The starting design is a 63-residue minibinder that lays four β-strands against a gammaproteobacterial β-hydroxyacyl-ACP dehydratase, covering a helix, a strand and nearby loops of this target.

Target sequence: MTVWCKTAEPFANDHPCLAGHFPGNPIVPGTLILDRVIELLEHHLTEFSINEIITAKFMQPLLPEQGFKLRAEVKPGQISFECVVDDQTITAGKLAYIESGSNL

Starting binder sequence: LSEDDLVPTEVRYRRRGNVSTITLFFRLKDGEEPAYASVLRIEEVGGRRIYELRMLPVSELNQ

Backbone model:
Amino acid sequence: MTVWCKTAEPFANDHPCLAGHFPGNPIVPGTLILDRVIELLEHHLTEFSINEIITAKFMQPLLPEQGFKLRAEVKPGQISFECVVDDQTITAGKLAYIESGSNL
Amino acid sequence: LSEDDLVPTEVRYRRRGNVSTITLFFRLKDGEEPAYASVLRIEEVGGRRIYELRMLPVSELNQ
């Protein structure tokens, strides 16, 4: 098994998905958190292509300007992940992937 | 926030060419069926990511 961590940079207050996502009380949408997770994983696991979100749980909101640590464990055919802020898991889930370029 | 008034139930992910869509379904905490969906569309153009986010009742996802 492979375990690794990455730090995700915060979403800026002017991110387009935060506009109107609640005036006066901006919260990062759960879908945007998942997009960032997939982006980080594919950036560092270049031979993998994520093709399914198997499950996701959202335990706490993520605020604009909060970064998170992404912890991930790669298993055959799936990746388990946790997004952590201040030692608290805010989001966790499992992804499915395929290996691109396997034997071309 | 207190306990979620909306409870995530299912997530779907679709990638087609340069477009990805993440759909997160929600039920009310005292309901059994999905009531709302958050839909994020991501389009990659020239190294840039273009985002469209909608939150809508599940009934409006069908034509």
């Amino acid at each position: 098994m492979t375990v690794w961590c990455k730090t995700a940079e915060p979403f800026a207050n002017d991110h387009p998905c935060l506009a109107g996502h609640f005036p006066g009380n901006p919260i990062v949408p759960g879908t945007l958190i998942l997009d960032r997770v997939i982006e980080l994983l594919e950036h560092h696991l270049t031979e993998f292509s994520i093709n399914e979100i198997i499950t996701a749980k959202f335990m706490q909101p993520l605020l604009p300007e909060q970064g998170f640590k992404l912890r991930a464990e790669v298993k055959p055919g799936q990746i388990s992940f946790e997004c952590v802020v201040d030692d608290q898991t805010i989001t966790a889930g499992k992804l499915a992937y395929i290996e691109s370029g396997s034997n071309l | 926030l207190s306990e979620d008034d909306l409870v995530p139930t299912e997530v779907r992910y679709r990638r087609r060419g340069n477009v990805s869509t993440i759909t997160l379904f929600f039920r009310l905490k005292d309901g059994e069926e999905p009531a709302y969906a958050s839909v994020l569309r991501i389009e990659e153009v020239g190294g840039r990511r273009i985002y469209e986010l909608r939150m809508l009742p599940v009934s409006e996802l069908n034509q």

Binder Pro8, Val11, Tyr13 and Leu24 line the target strand from Ile50 to Phe58, and binder Arg15 forms a salt bridge with target Glu42. Binder Ile22, Leu40, Ile42 and Arg49 cover the target helix around Thr31 and Asp35, while binder Tyr51 and Leu53 reach target Cys17. All structures and binding outcomes here are computational estimates, and none has been measured. Each step modifies the template, the best design so far. Residues below belong to the binder unless marked as the target's.

Benchmarked against the starting template, p.Leu24Ala/p.Ser38Pro ranks lower for predicted binding. Leu24 rests against target Phe58, whereas the short alanine only grazes target Thr31. Pro38 settles onto that threonine and Phe26 takes up contact with target Phe58, apparently without compensating. Either the lost leucine or a proline within the third strand could be responsible.

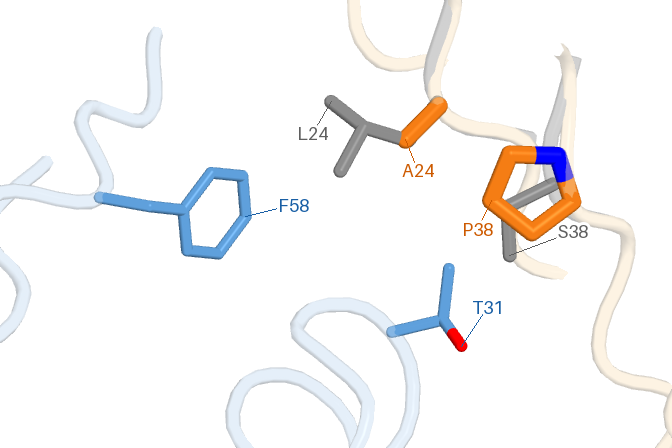
The p.Leu24Ala/p.Ser38Pro changes beside target Thr31 and Phe58, with old side chains gray, new ones orange and target residues blue. Throughout, dashed lines are the polar contacts of just the one model drawn; the text goes by what most predictions agree on, which may be fewer bonds.

Introduced into the binder, p.Leu40Tyr/p.Arg49Tyr severely compromises predicted affinity. In the template, Leu40 lies on target Thr31 and Leu32, and Arg49 pairs with target Asp35. The variant cannot be placed reliably, so crowding at the helix and loss of the charge pair are only possible explanations.

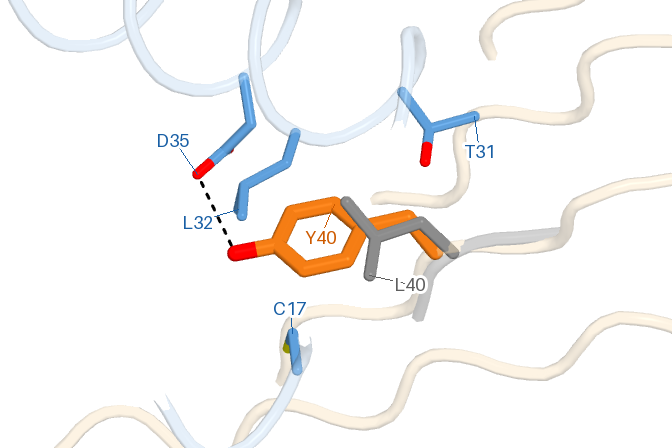
The p.Leu40Tyr change with target Cys17, Thr31, Leu32 and Asp35.

The complex bearing p.Val11Leu/p.Ile22Phe/p.Leu24Pro/p.Leu40Ile is predicted to be far looser than the template's. The original residues all touch the target helix or strand, with Ile22 spanning both, and no dependable binding mode emerges without them. Phenylalanine may overfill that space, and proline may disrupt backbone hydrogen bonding in the binder's second strand.

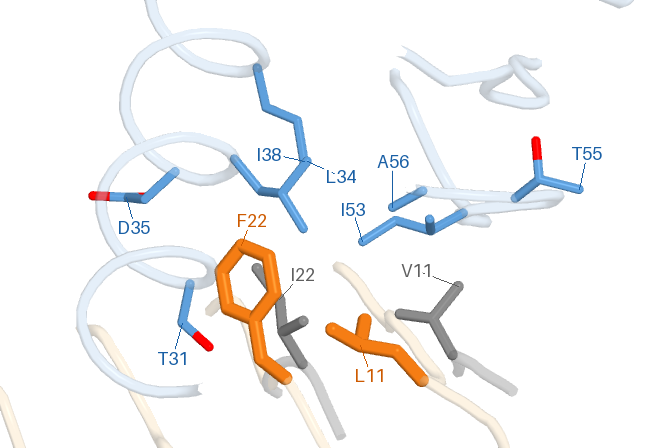
The p.Val11Leu/p.Ile22Phe changes among target Thr31, Leu34, Asp35, Ile53 and Thr55.

For p.Glu3Tyr/p.Ile42Lys, the computed call is improved binding, and the variant becomes the template. Glu3 has no stable partner, but Tyr3 lies against target Phe22 and Ile27, a nonpolar loop patch that suits an aromatic ring. Lys42 adds a salt bridge to target Asp35 as Arg49 loses its own. Since one charge pair replaces another, the tyrosine seems the likelier contributor, though neither change is tested alone.

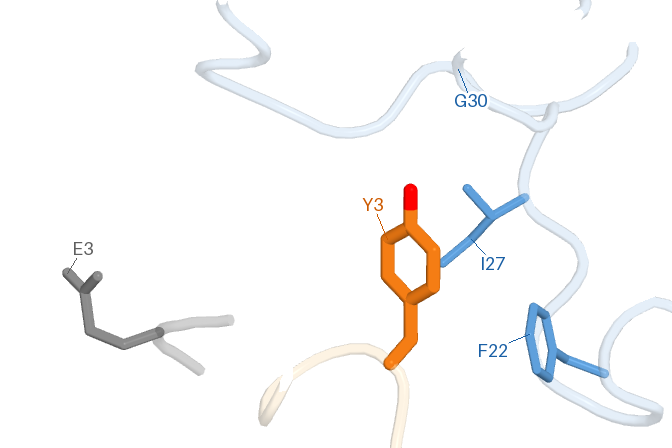
The p.Glu3Tyr change near target Phe22, Ile27 and Gly30, with the old binder laid onto the new pose.

Against this template, p.Tyr3Lys/p.Tyr13Arg/p.Arg15Gly/p.Ile22Val ranks far lower for predicted binding, and its position on the target is uncertain. The step removes the Tyr3 ring, the salt bridge to target Glu42 and the broad contact of Tyr13 with target Ile38 and Ile50 through Ile53. It also shortens residue 22, so several anchors are probably weakened together.

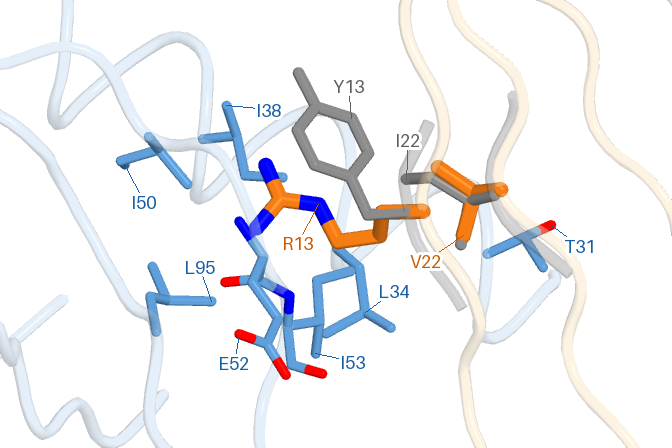
The p.Tyr13Arg/p.Ile22Val changes near target Thr31, Leu34, Ile38, Ile50 and Ile53, with the variant laid onto the earlier design's pose.

Introducing p.Tyr13Ala/p.Ser38Ala reduces the modelled affinity. Of the surface that Tyr13 covers between helix and strand, alanine retains only target Ile53. Residue 38 merely brushes target Thr31 as either serine or alanine, which points to the missing ring as the more probable cause.

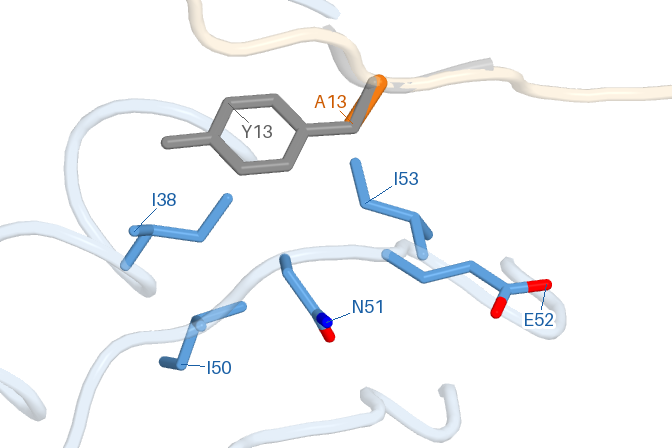
The p.Tyr13Ala change with target Ile38, Ile50, Asn51, Glu52 and Ile53.

With p.Ser2His/p.Thr9Val/p.Lys42Ile/p.Tyr51Pro, the complex is expected to be tighter, and all four changes are carried forward. His2 skims target Phe22, and residue 9 still has no steady partner. Ile42 stays on target Asp35 without lysine's salt bridge, while Pro51 keeps target Cys17 but gives up target His15 and Leu32. These local contacts do not explain the gain. It may reflect altered seating, since Tyr3 now reaches target Pro61, Leu6 meets target Phe22 and Ser38 hydrogen-bonds to target Thr31.

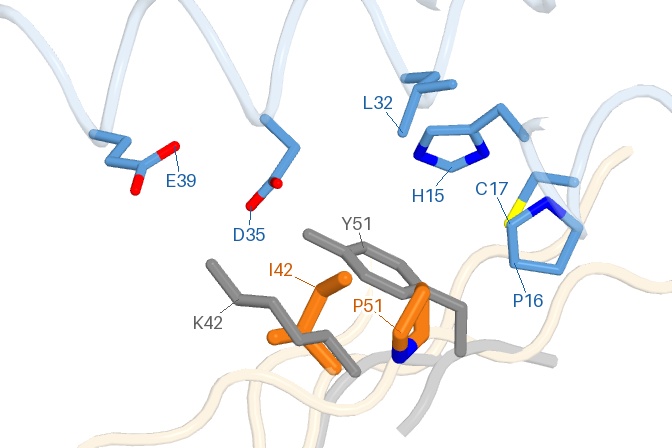
The p.Lys42Ile/p.Tyr51Pro changes beside target His15, Cys17, Leu32 and Asp35.

The prediction for p.Tyr3Met/p.Val11Tyr is weakened binding. Met3 retains target Pro61 but leaves target Phe22 and Ile27. Tyr11 extends valine's reach to target Ala56 and hydrogen-bonds to its backbone, yet Leu6 parts from target Phe22 and Pro8 from target Phe58. The added strand contact appears not to offset these losses near the binder's N terminus.

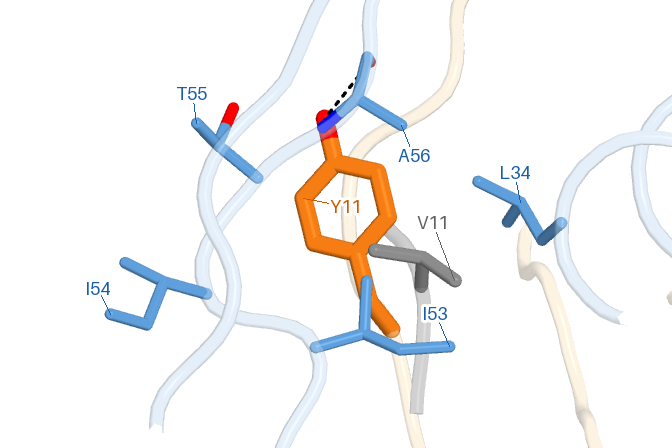
The p.Val11Tyr change with target Leu34 and Ile53 through Ala56.

Compared with the template, p.Asp4Glu/p.Leu53Phe ranks higher for predicted binding and replaces it. Phe53 preserves leucine's contacts with target Cys17 and Pro29 and adds target His21, plausibly because a broad, flat ring spans more of this surface. Glu4 makes glancing contact with target Asn25, where aspartate has no steady partner, and the Ser38 hydrogen bond disappears. The step does not separate the two contributions.

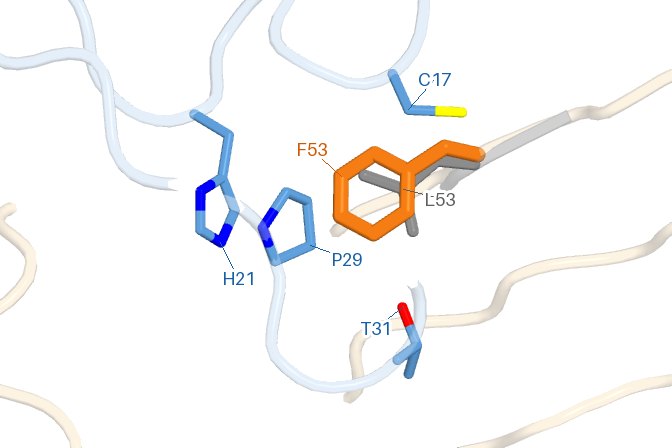
The p.Leu53Phe change among target Cys17, His21, Pro29 and Thr31.

In this background, p.Tyr3Ile/p.Thr21Ile gives a lower predicted affinity. Ile3 still meets target Phe22 and Ile27 but misses target Pro61, while residue 21 has no lasting target contact in either form. Leu6 also loses target Phe22, and Leu24 loses target Gly30. Hydrophobicity alone may therefore be insufficient at position 3.

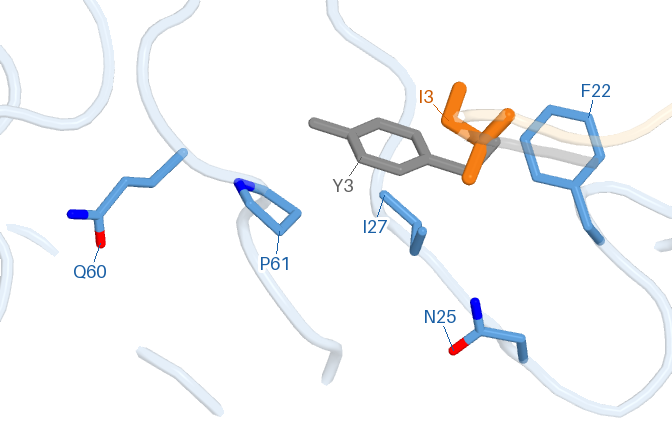
The p.Tyr3Ile change beside target Phe22, Ile27 and Pro61.

The complex carrying p.His2Asn/p.Glu4Asp/p.Ile42Val/p.Phe53Leu is predicted to be about as tight as that of the template, which is retained. Asn2 grazes target Phe22 as histidine does, Asp4 leaves target Asn25 and Val42 scarcely reaches target Asp35. Leu53 loses target His21, while the Ser38 hydrogen bond returns. Reverting positions 4 and 53 thus carries no clear net cost here, suggesting that their earlier benefit depends on context or is offset by the accompanying changes.

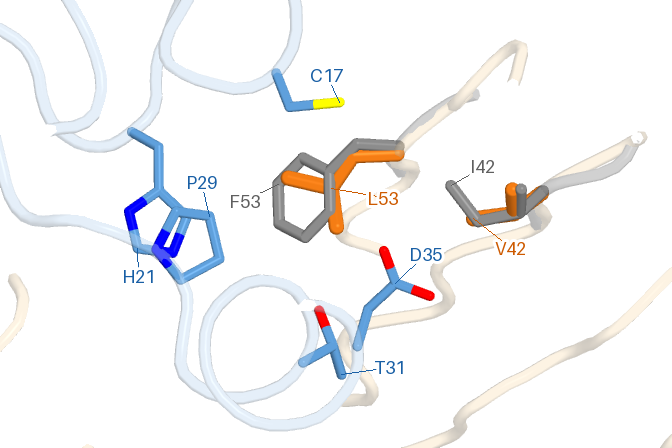
The p.Ile42Val/p.Phe53Leu changes with target Cys17, His21, Pro29 and Asp35.

For p.Tyr3Val/p.Thr23Leu/p.Arg49His/p.Phe53Tyr, computed binding is weaker than the template's. Val3 misses target Pro61, and Leu1 and Leu6 come away from target Phe22. Arg49, which in this template forms salt bridges with target Asp35 and Glu39, gives way to a largely neutral histidine that touches both and hydrogen-bonds to the aspartate. Tyr53 gains a hydrogen bond to target His21, seemingly too little to compensate, and residue 23 remains marginal.

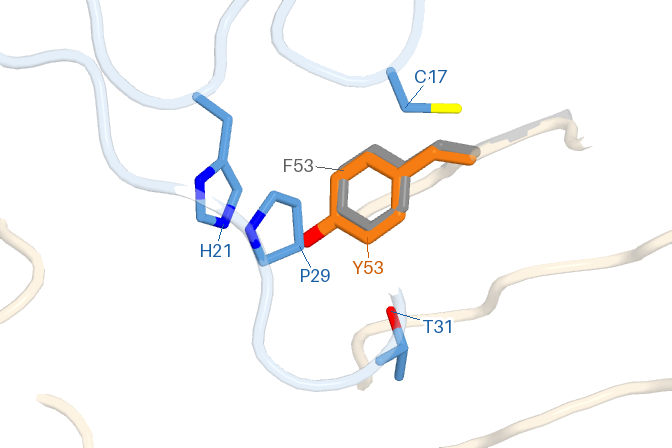
The p.Phe53Tyr change among target Cys17, His21, Pro29 and Thr31.

Benchmarked against the template, p.Val11Glu/p.Ile22Val ranks lower for modelled binding. Val22 keeps target Thr31 and Leu34 but loses target Asp35 and Ile53, so it no longer links helix and strand. Glu11 extends beyond target Ile53 to target Thr55 and Ala56, hydrogen-bonding to the alanine backbone. The shorter residue 22, or the cost of placing a carboxylate on a fairly nonpolar surface, may outweigh that bond.

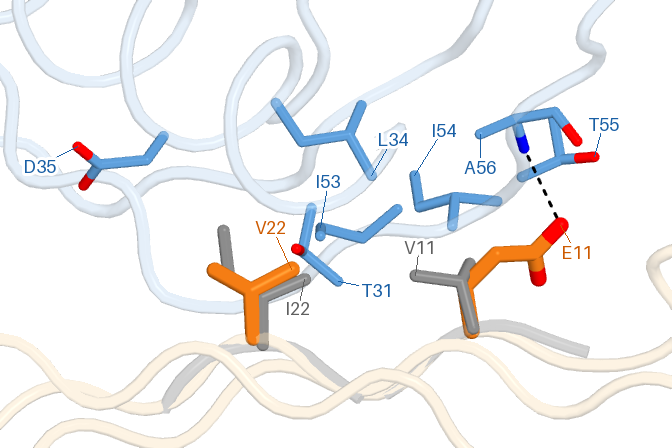
The p.Val11Glu/p.Ile22Val changes near target Thr31, Leu34, Asp35, Ile53 and Ala56.

Introducing p.Leu1Phe/p.Arg49Gln sharply reduces the expected affinity. Neutral Gln49 loses both of arginine's salt bridges and finds no stable replacement. Phe1 sits less closely on target Phe22 than leucine does, while Leu6 loses that residue and Tyr3 loses target Pro61. Simultaneous losses at the acidic helix and the loop patch could explain the size of the drop.

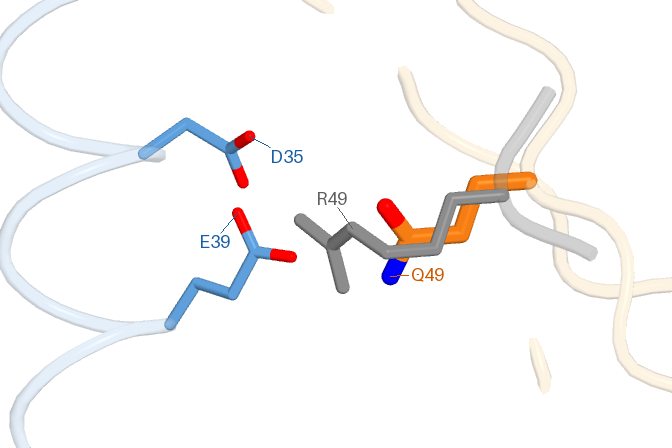
The p.Arg49Gln change opposite target Asp35 and Glu39.

The complex with p.Leu1Pro/p.Glu4Tyr/p.Tyr13Met/p.Ser38Lys is predicted to be looser than the template's. Met13 touches the same residues as tyrosine, and Lys38 gains a hydrogen bond to target His21. However, Pro1 and Tyr4 hold no steady contacts, Leu6 and Pro8 leave target Phe22 and Phe58 respectively, and Arg15 loses its hydrogen bond to target Ser49. The penalty cannot be assigned to one change.

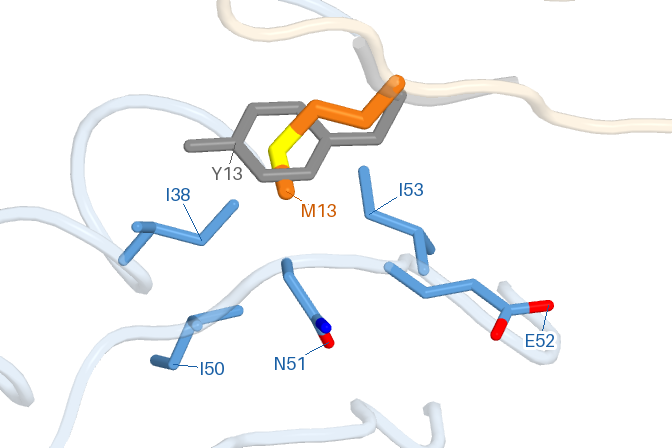
The p.Tyr13Met change with target Ile38 and Ile50 through Ile53.

The computed call for p.Leu1Ile/p.Arg49Tyr is weakened binding. Ile1 maintains contact with target Phe22, which Met55 also reaches, but Tyr49 engages neither of arginine's acidic partners. With the N-terminal contact preserved, the lost salt bridges are the most plausible cause.

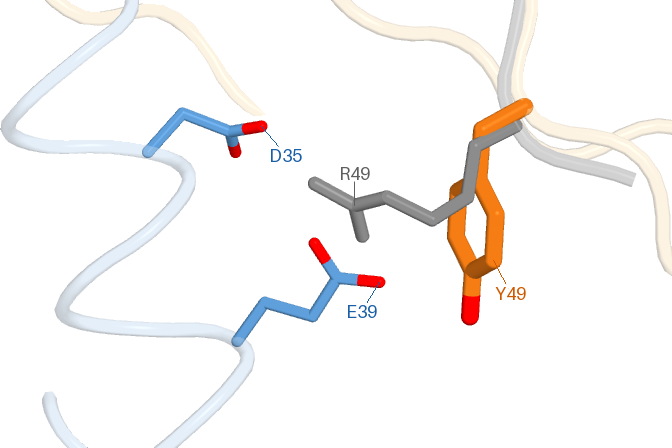
The p.Arg49Tyr change opposite target Asp35 and Glu39.

The best design overall is the template established by p.Asp4Glu/p.Leu53Phe. It differs from the start by p.Ser2His/p.Glu3Tyr/p.Asp4Glu/p.Thr9Val/p.Tyr51Pro/p.Leu53Phe, ranks far higher for predicted binding and has a confidently modelled interface.

Final binder sequence: LHYEDLVPVEVRYRRRGNVSTITLFFRLKDGEEPAYASVLRIEEVGGRRIPEFRMLPVSELNQ

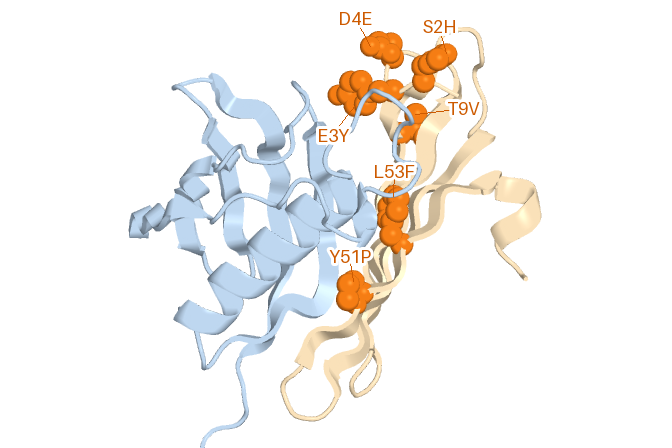
The whole final complex, with the target pale blue, the binder pale orange and side chains that differ from the start as orange spheres.

Against this target, the predictions favor a largely nonpolar sheet face with positive charges at its edge. Tyr13 and Ile22 span the target helix and strand, supported by Pro8 and Leu24 on target Phe58, Val11 on target Ile53 and Leu40 on the helix. Arg49 complements target Asp35 and Glu39, and Arg15 complements target Glu42. Tyrosine is preferred at position 3, covering target Phe22, Ile27 and Pro61, with Leu1 and Leu6 also on the phenylalanine. Positions 42 and 53 appear more tolerant, accepting isoleucine or valine and phenylalanine or leucine, respectively.

Because the changes come in groups, each preference remains an inference. The predictions argue against replacing Tyr3, Tyr13 or Arg49, resizing Ile22, enlarging Val11 or Leu40, and placing proline at position 24 or 38. They favor preserving broad packing and the arginine salt bridges over trading these for an extra hydrogen bond.